The target was the divalent-cation tolerance protein CutA, from Nitrobacteraceae.

Target sequence: MDQGEACVVMVTAPNKEEAERLAVATLEARLAACVQIQAITSHYWWDGKITSDAEQLLLFKTLPTKFAALRDLITSLHSYDTPEIIQLPVTAGAEKYLGWIRRETGA

Starting nanobody (VHH), numbered sequentially along the chain: EVQLVESGGGLVQAGGSLRLSCAASGFTSRYNYYGWYRQAPGKQRVVVASIFNSGRTFYPDSVKGRFTISRDNAKNTVYLQMNSLKPEDTAVYYCAKLDIVGDDVSDHWGQGTQVTVSS

Computed backbone of the complex, before any changes:
């Protein structure tokens, strides 16, 4: 097994209700093994001004081979027109944990 | 051919009830997620109920306690029971289904059914 094969996908959602909906839908589709959700404050450029919002950050533990389907499912359910959906490679991890990710996503 | 056909919309007085139906056909996916969405004039289409593959349900606060989504897998039909209707519930209601086949994810939508709640 390639220990560097897994990835983390970062997604933001506007509130807990939507974050949970995204998490449950993606887990049930076996497109992620785990979804961690954390309340955040975002500061970003919008319409020429720095804007601040309370949002929810989702961290999806999954495989690079699942990214396209995961992105498409999240895009279908997400209320934002252009949601943040980015993939971060896992370059190393505990072998049992990485193996668990593969098993739960049907790899 | 994948199809979703909504029915049960209409005109109802405030405080009344309606039951929407969505008959699904042509799907072969093992993933079985449905949602009811609504779109009022000049507004974005928003989710009002979801039923997940597991049978768990999800509602936004604006309708929680008043709307109930349910599924009859034998009939491939999803329902939305709407109680204590308010004028602000007036919208076109759409049934949607996610279809996941291998790595291919697509969403499918019905044509919508009008619900009008008069004061």

All structures and outcomes here were computed, so statements about binding describe predicted interfaces and have not been tested by experiment.

The first trial put tyrosine in place of Phe58, in CDR2 of the binder, and the variant ranked far lower than the starting design. Phe58 had rested against Glu17, Glu20 and Arg21 on a helix of the target. Tyrosine added only a hydroxyl, yet the binder could no longer be placed with confidence. The site may have had little tolerance for a longer side chain with a polar tip. The starting sequence remained the working design.

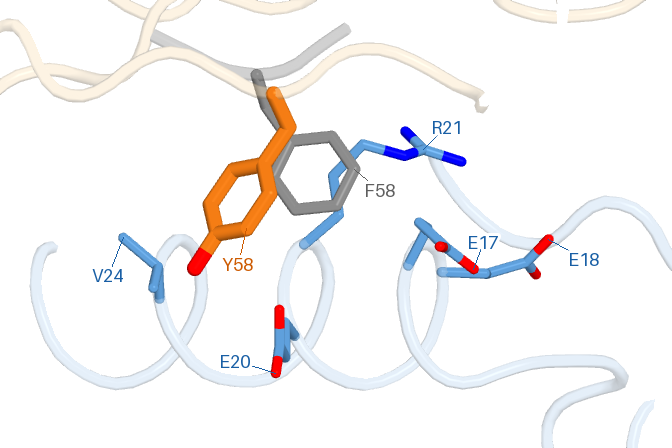
Tyrosine (orange) in place of the binder's Phe58 (gray), with target residues Glu17, Glu18, Glu20, Arg21 and Val24 in blue. Only one of the repeated predictions is pictured each time, with dashes for its possible hydrogen bonds; the text goes by what most predictions agree on, which may be fewer bonds.

Lysine in place of Ser54, also in CDR2, was expected to reduce affinity sharply. The serine had hydrogen-bonded to the target's Glu28 through both its backbone and its hydroxyl, whereas the lysine variant gave no reliable complex. A positive charge beside a glutamate can look attractive, but a long, flexible side chain probably could not reproduce the close geometry of those bonds.

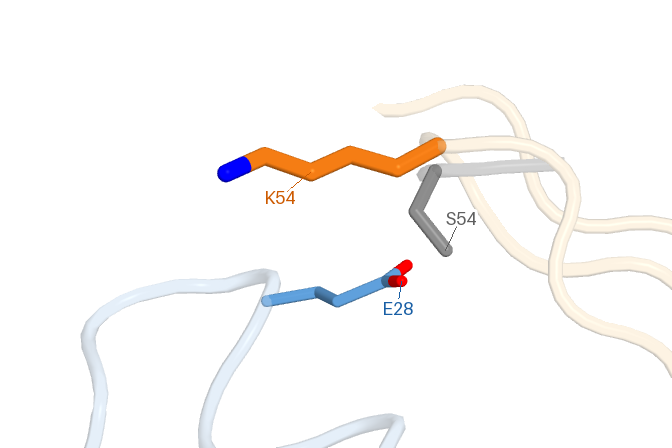
Lysine in place of the binder's Ser54, shown with the target's Glu28.

With serine in place of Arg56 in the same loop, the binder ranked far lower. The arginine had only grazed the target's Val24 and Glu28, but without it no convincing binding mode emerged. Such light contacts did not explain so large a loss, although the positive charge may have mattered near this glutamate-rich helix.

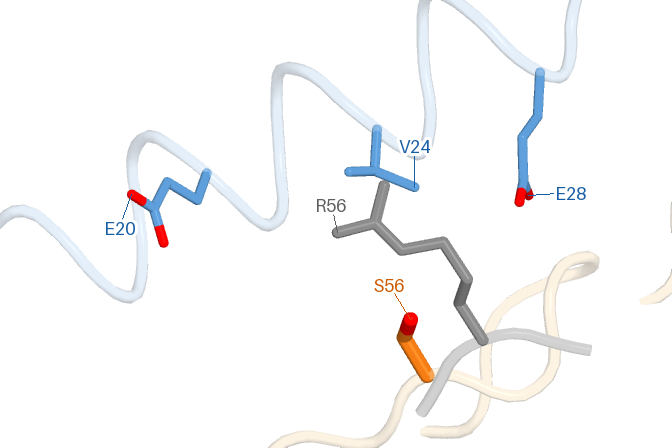
Serine in place of the binder's Arg56, with target residues Glu20, Val24 and Glu28.

The fourth trial, glutamate in place of Ile100 in CDR3, also ranked far lower than the working design. Ile100 had made only slight contact with the target's Ala29 and Leu73, and the variant's position on the target was uncertain. Both of those target residues are nonpolar, so one plausible cost was bringing a carboxylate to a surface that could not replace the water around it.

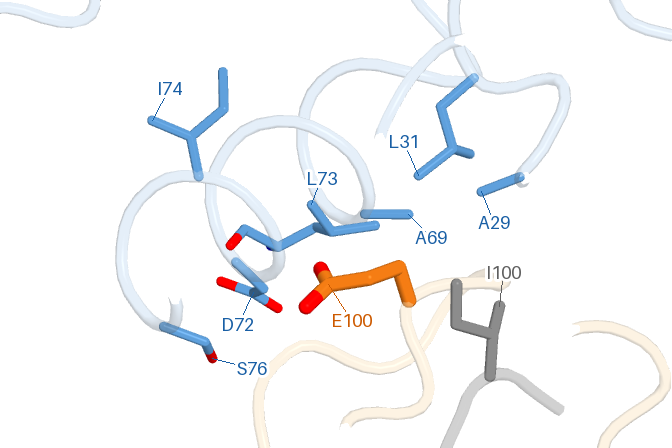
Glutamate in place of the binder's Ile100, laid onto the working design's pose, with target residues including Ala29, Ala69, Asp72 and Leu73.

Glutamate in place of the binder's Arg56 was expected to reduce affinity greatly. The arginine's light contact with the target's Val24 and Glu28 gave way to a complex too uncertain to interpret. Reversing the charge could have introduced repulsion from the acidic residues of the helix, though the earlier result with neutral serine suggested that losing arginine was costly in itself.

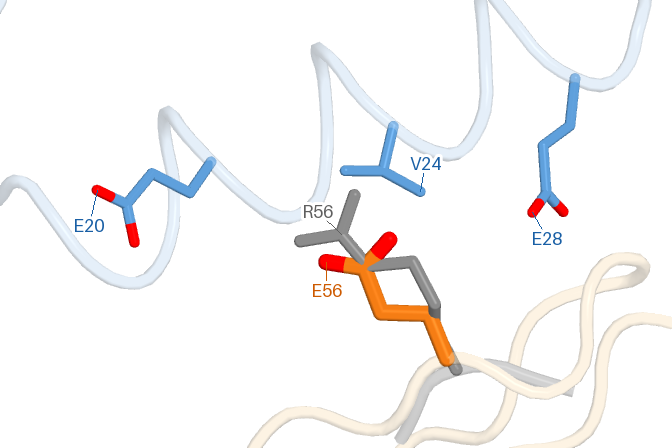
Glutamate in place of the binder's Arg56, with target residues Glu20, Val24 and Glu28.

Next came tyrosine in place of Arg56, and this binder too ranked far lower. An aromatic ring might in principle have covered the target's Val24, which the arginine had merely brushed, but no dependable arrangement was found. Small, acidic and aromatic replacements had now fared alike, pointing to a need for arginine's charge or reach that bulk alone could not meet.

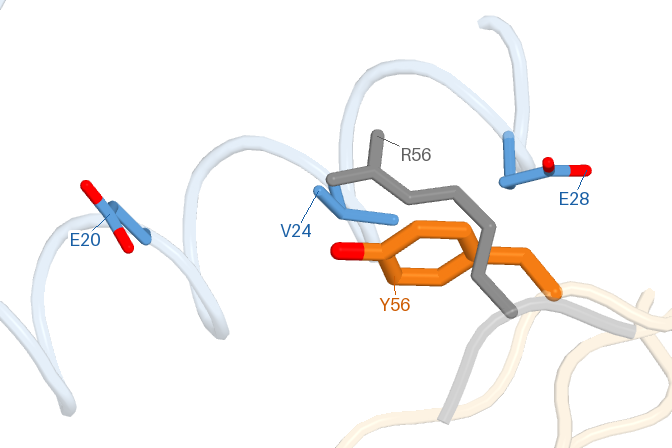
Tyrosine in place of the binder's Arg56, with target residues Glu20, Val24 and Glu28.

In CDR1, serine in place of Tyr33 was expected to reduce affinity by a wide margin. The tyrosine had lain against the target's Leu77, and the serine variant could not be positioned reliably. Serine is far too short to fill the space of an aromatic ring, so the substitution probably removed useful hydrophobic packing.

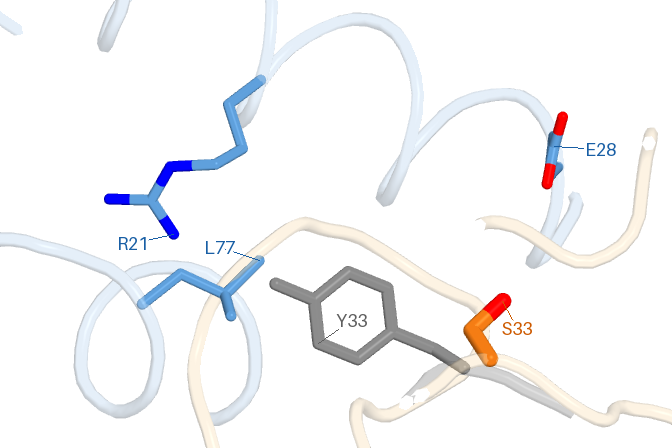
Serine in place of the binder's Tyr33, laid onto the working design's pose, with target residues Arg21, Glu28 and Leu77.

The eighth trial put arginine in place of Asn53 in CDR2, and it ranked lower. Asn53 had packed against the target's Glu28 and hydrogen-bonded to it through the backbone. Arginine kept the backbone bond but lost the packing, and it formed no salt bridge with the glutamate. Elsewhere, the binder's Phe58 reached the target's Val24, and the binder's Asp103 formed a salt bridge with the target's Lys66. These gains were not enough, perhaps because a long side chain fitted poorly in this part of the loop.

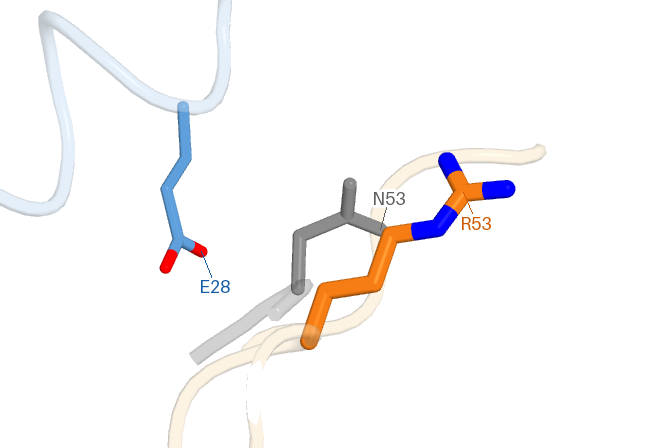
Arginine in place of the binder's Asn53, shown with the target's Glu28.

Tyrosine in place of Asn53 likewise ranked lower than the working design. Again the position kept only its backbone hydrogen bond to the target's Glu28, and this time neighboring Ser54 lost its own backbone bond to that residue. The binder's Phe58 exchanged contact with the target's Glu17 for Val24, while the binder's Leu98 gained contact with the target's Ser76. Bulk at position 53 seemed to disturb the way CDR2 held the glutamate.

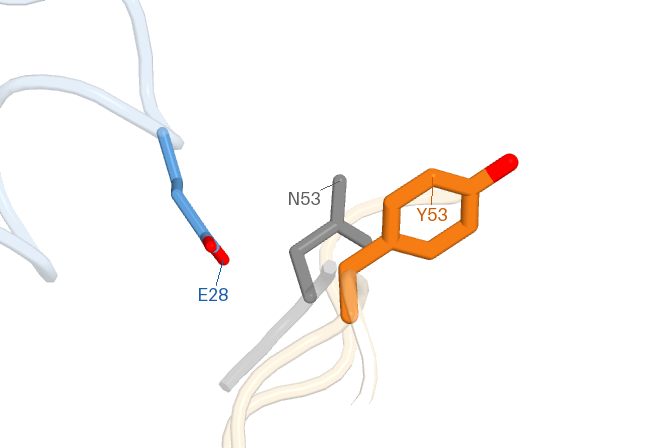
Tyrosine in place of the binder's Asn53, shown with the target's Glu28.

Phenylalanine in place of Asp103, in CDR3, was expected to reduce affinity severely. The aspartate had scarcely touched the target's Ala69, and the variant yielded no trustworthy complex, so the contacts left the result unexplained. A large hydrophobic group at a position suited to a charged one may have altered the loop's conformation.

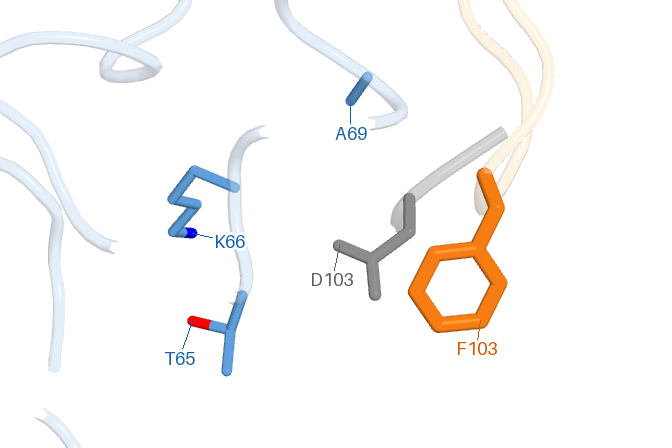
Phenylalanine in place of the binder's Asp103, with target residues Thr65, Lys66 and Ala69.

Leucine in place of Asp107, further along CDR3, ranked higher. Aspartate had packed against the target's Ser76 alone, whereas leucine lay against both Ser76 and Leu77. The binder's Phe58 also gained contact with the target's Val24 and lost it with Glu17. The likely benefit came from exchanging a charge for a nonpolar side chain of similar size beside a target leucine. This variant became the working design.

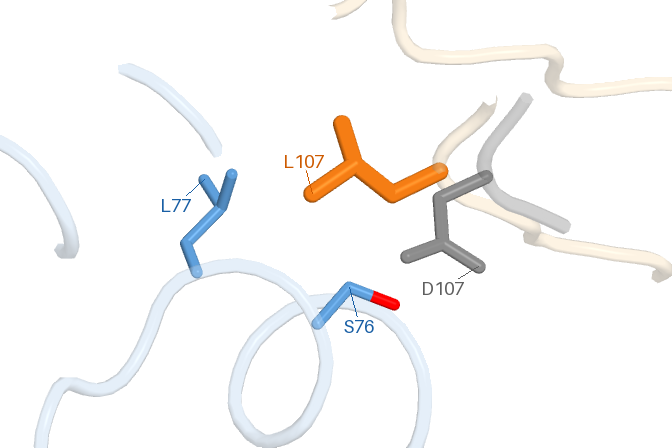
Leucine in place of the binder's Asp107, with target residues Ser76 and Leu77.

On that background, tyrosine in place of Leu98 in CDR3 ranked far lower. In the working design, Leu98 had rested on the target's Leu73. Tyrosine touched Leu73, Ser76 and Leu77, and it hydrogen-bonded to the backbone of the latter two and to the Ser76 side chain. However, the binder's Leu107 lost its contact with the target's Leu77. The ring may have crowded that leucine, although the contacts did not account for the size of the drop. A richer set of interactions did not make a better predicted interface, and Leu98 stayed.

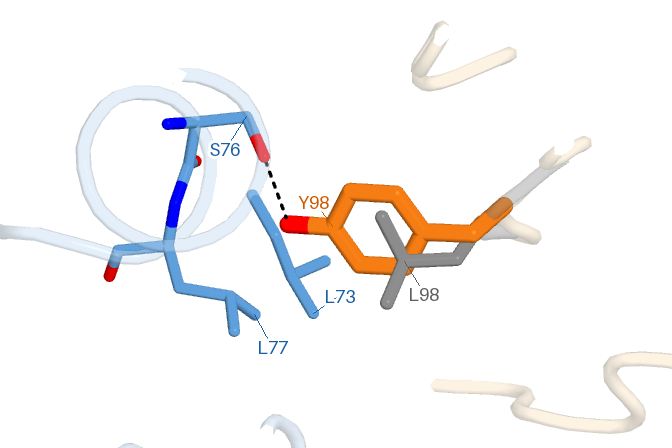
Tyrosine in place of the binder's Leu98, with target residues Leu73, Ser76 and Leu77.

The thirteenth trial, lysine in place of Val105 in CDR3, was expected to reduce affinity greatly. Valine had nestled against the target's Ala69, Asp72 and Leu73. Although Asp72 offered a possible partner for lysine, the variant had no well-defined placement. The site apparently called for compact nonpolar packing, which a long, charged side chain could not supply.

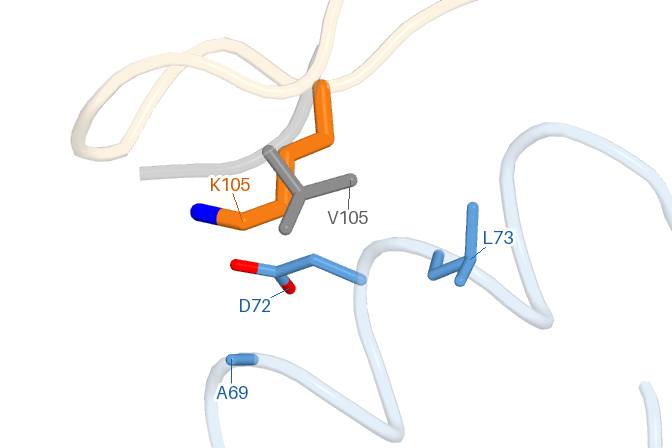
Lysine in place of the binder's Val105, with target residues Ala69, Asp72 and Leu73.

Serine in place of Asn53, in CDR2, was expected to enhance affinity. Both residues made the same backbone hydrogen bond to the target's Glu28. Elsewhere, the binder's Phe58 regained the target's Glu17, while its Val47 and Leu107 lost contact with the target's Arg21 and Leu77, respectively. These shifts offered no clear explanation. Taken with the arginine and tyrosine results, the outcome suggested that a small side chain suited a position that bonded through its backbone. Ser53 joined Leu107 in the working design.

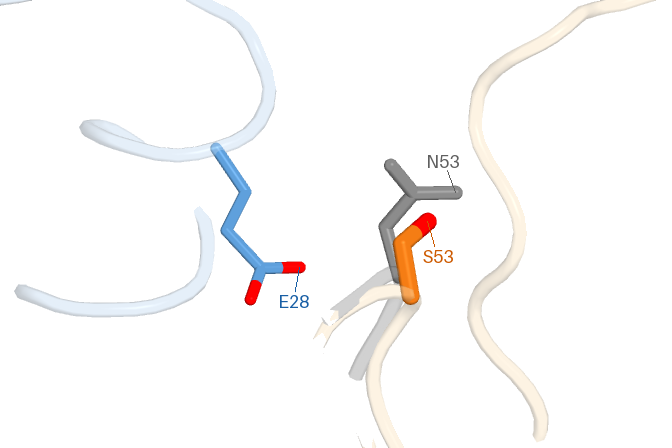
Serine in place of the binder's Asn53, shown with the target's Glu28.

With leucine in place of Phe58, the binder ranked higher than that updated design. Leucine kept the packing against the target's Glu17, Glu20 and Arg21 but gave up Val24. The binder's Val47 and Leu107 recovered their contacts with the target's Arg21 and Leu77, while its Leu98 lost contact with that same leucine. Glutamate and arginine have hydrocarbon stems beneath their charged ends, and a smaller aliphatic residue may have settled among them more easily than a ring, a reading that also fitted the tyrosine result. Leu58 was carried forward.

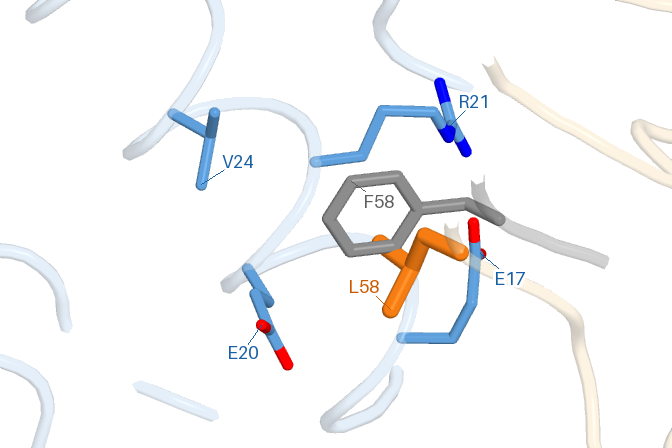
Leucine in place of the binder's Phe58, with target residues Glu17, Glu20, Arg21 and Val24.

Glutamate in place of Asp103 in CDR3 left the ranking essentially unchanged. Like aspartate, it made only glancing contact with the target's Ala69. Set beside the earlier phenylalanine result, this suggested that a little extra length was tolerated when the acidic character was preserved. The working design kept Asp103.

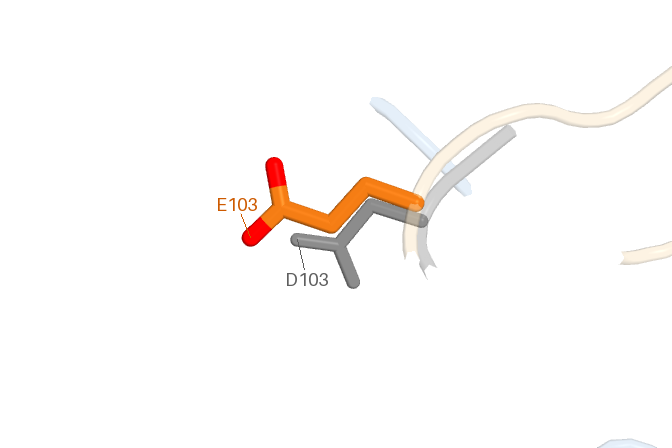
Glutamate in place of the binder's Asp103, with no target residue close enough to be drawn.

Proline in place of Ser54 in CDR2 was expected to reduce affinity. Serine's backbone and side-chain hydrogen bonds to the target's Glu28 both disappeared, leaving only a faint touch. Proline has neither a backbone NH nor a hydroxyl to donate, which probably accounted for the decline. The binder's Tyr33 also gained contact with the target's Arg21, and its Leu58 lost contact with the target's Glu17. Ser54 was retained.

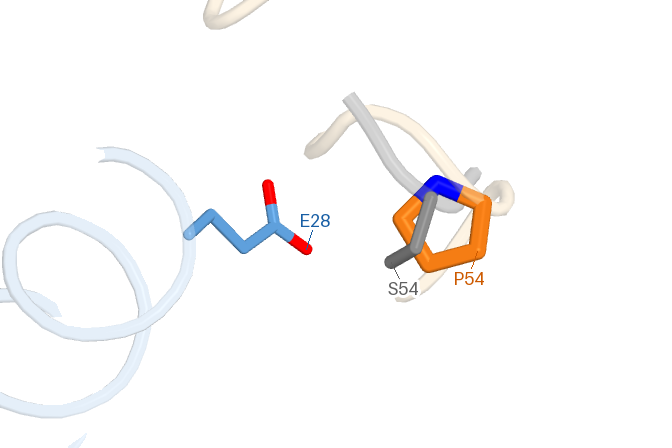
Proline in place of the binder's Ser54, shown with the target's Glu28.

The best design of the series carried serine in place of Asn53, leucine in place of Phe58 and leucine in place of Asp107. It ranked far higher than the starting design, and its interface was predicted with confidence.

Final sequence: EVQLVESGGGLVQAGGSLRLSCAASGFTSRYNYYGWYRQAPGKQRVVVASIFSSGRTLYPDSVKGRFTISRDNAKNTVYLQMNSLKPEDTAVYYCAKLDIVGDDVSLHWGQGTQVTVSS

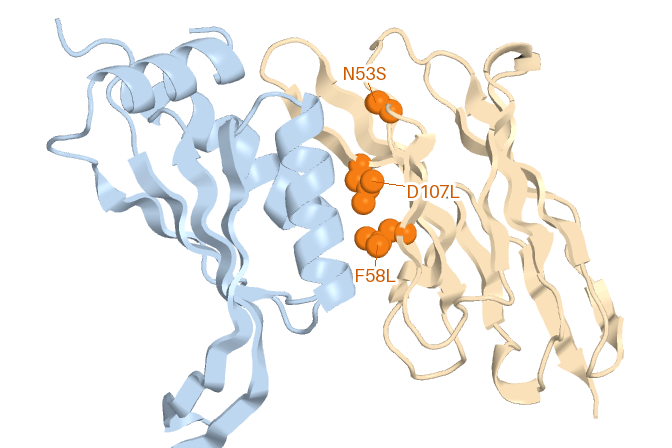
The whole final complex, with the target in pale blue, the binder in pale orange and the side chains that differ from the start as orange spheres.

The predictions favored a binder that engaged two helical stretches of CutA. Along the first, from Glu17 to Ala29, the target's Glu28 took hydrogen bonds from the backbone of the binder's Ser53 and from the backbone and hydroxyl of Ser54. A small residue did best at position 53, as did serine at 54. The binder's Arg56 formed a salt bridge with the target's Glu20 and lay against Val24 in the final model, which may explain why none of its replacements was tolerated. Position 58 favored a medium-sized nonpolar side chain. The binder's aromatic Tyr31 and Phe52 also packed along this helix, and its framework residues Gln44, Val47 and Pro60 added contacts with the target, but none of these was varied.

Along the second stretch, from the target's Ala69 to Leu77, the predictions favored hydrophobic packing from the binder: an aromatic ring at position 33 and compact aliphatic side chains at 98, 105 and 107. They also favored keeping isoleucine at 100 and an acidic residue at 103, despite the slight contacts there. They disfavored extra bulk at binder positions 53, 58 and 98, lysine or proline at 54, an aromatic ring at 103, and the charged residues seen at 100, 105 and 107. Placing a new positive charge near a target carboxylate never improved the ranking, and the predictions generally favored side chains of modest size that preserved the existing hydrogen bonds and packing.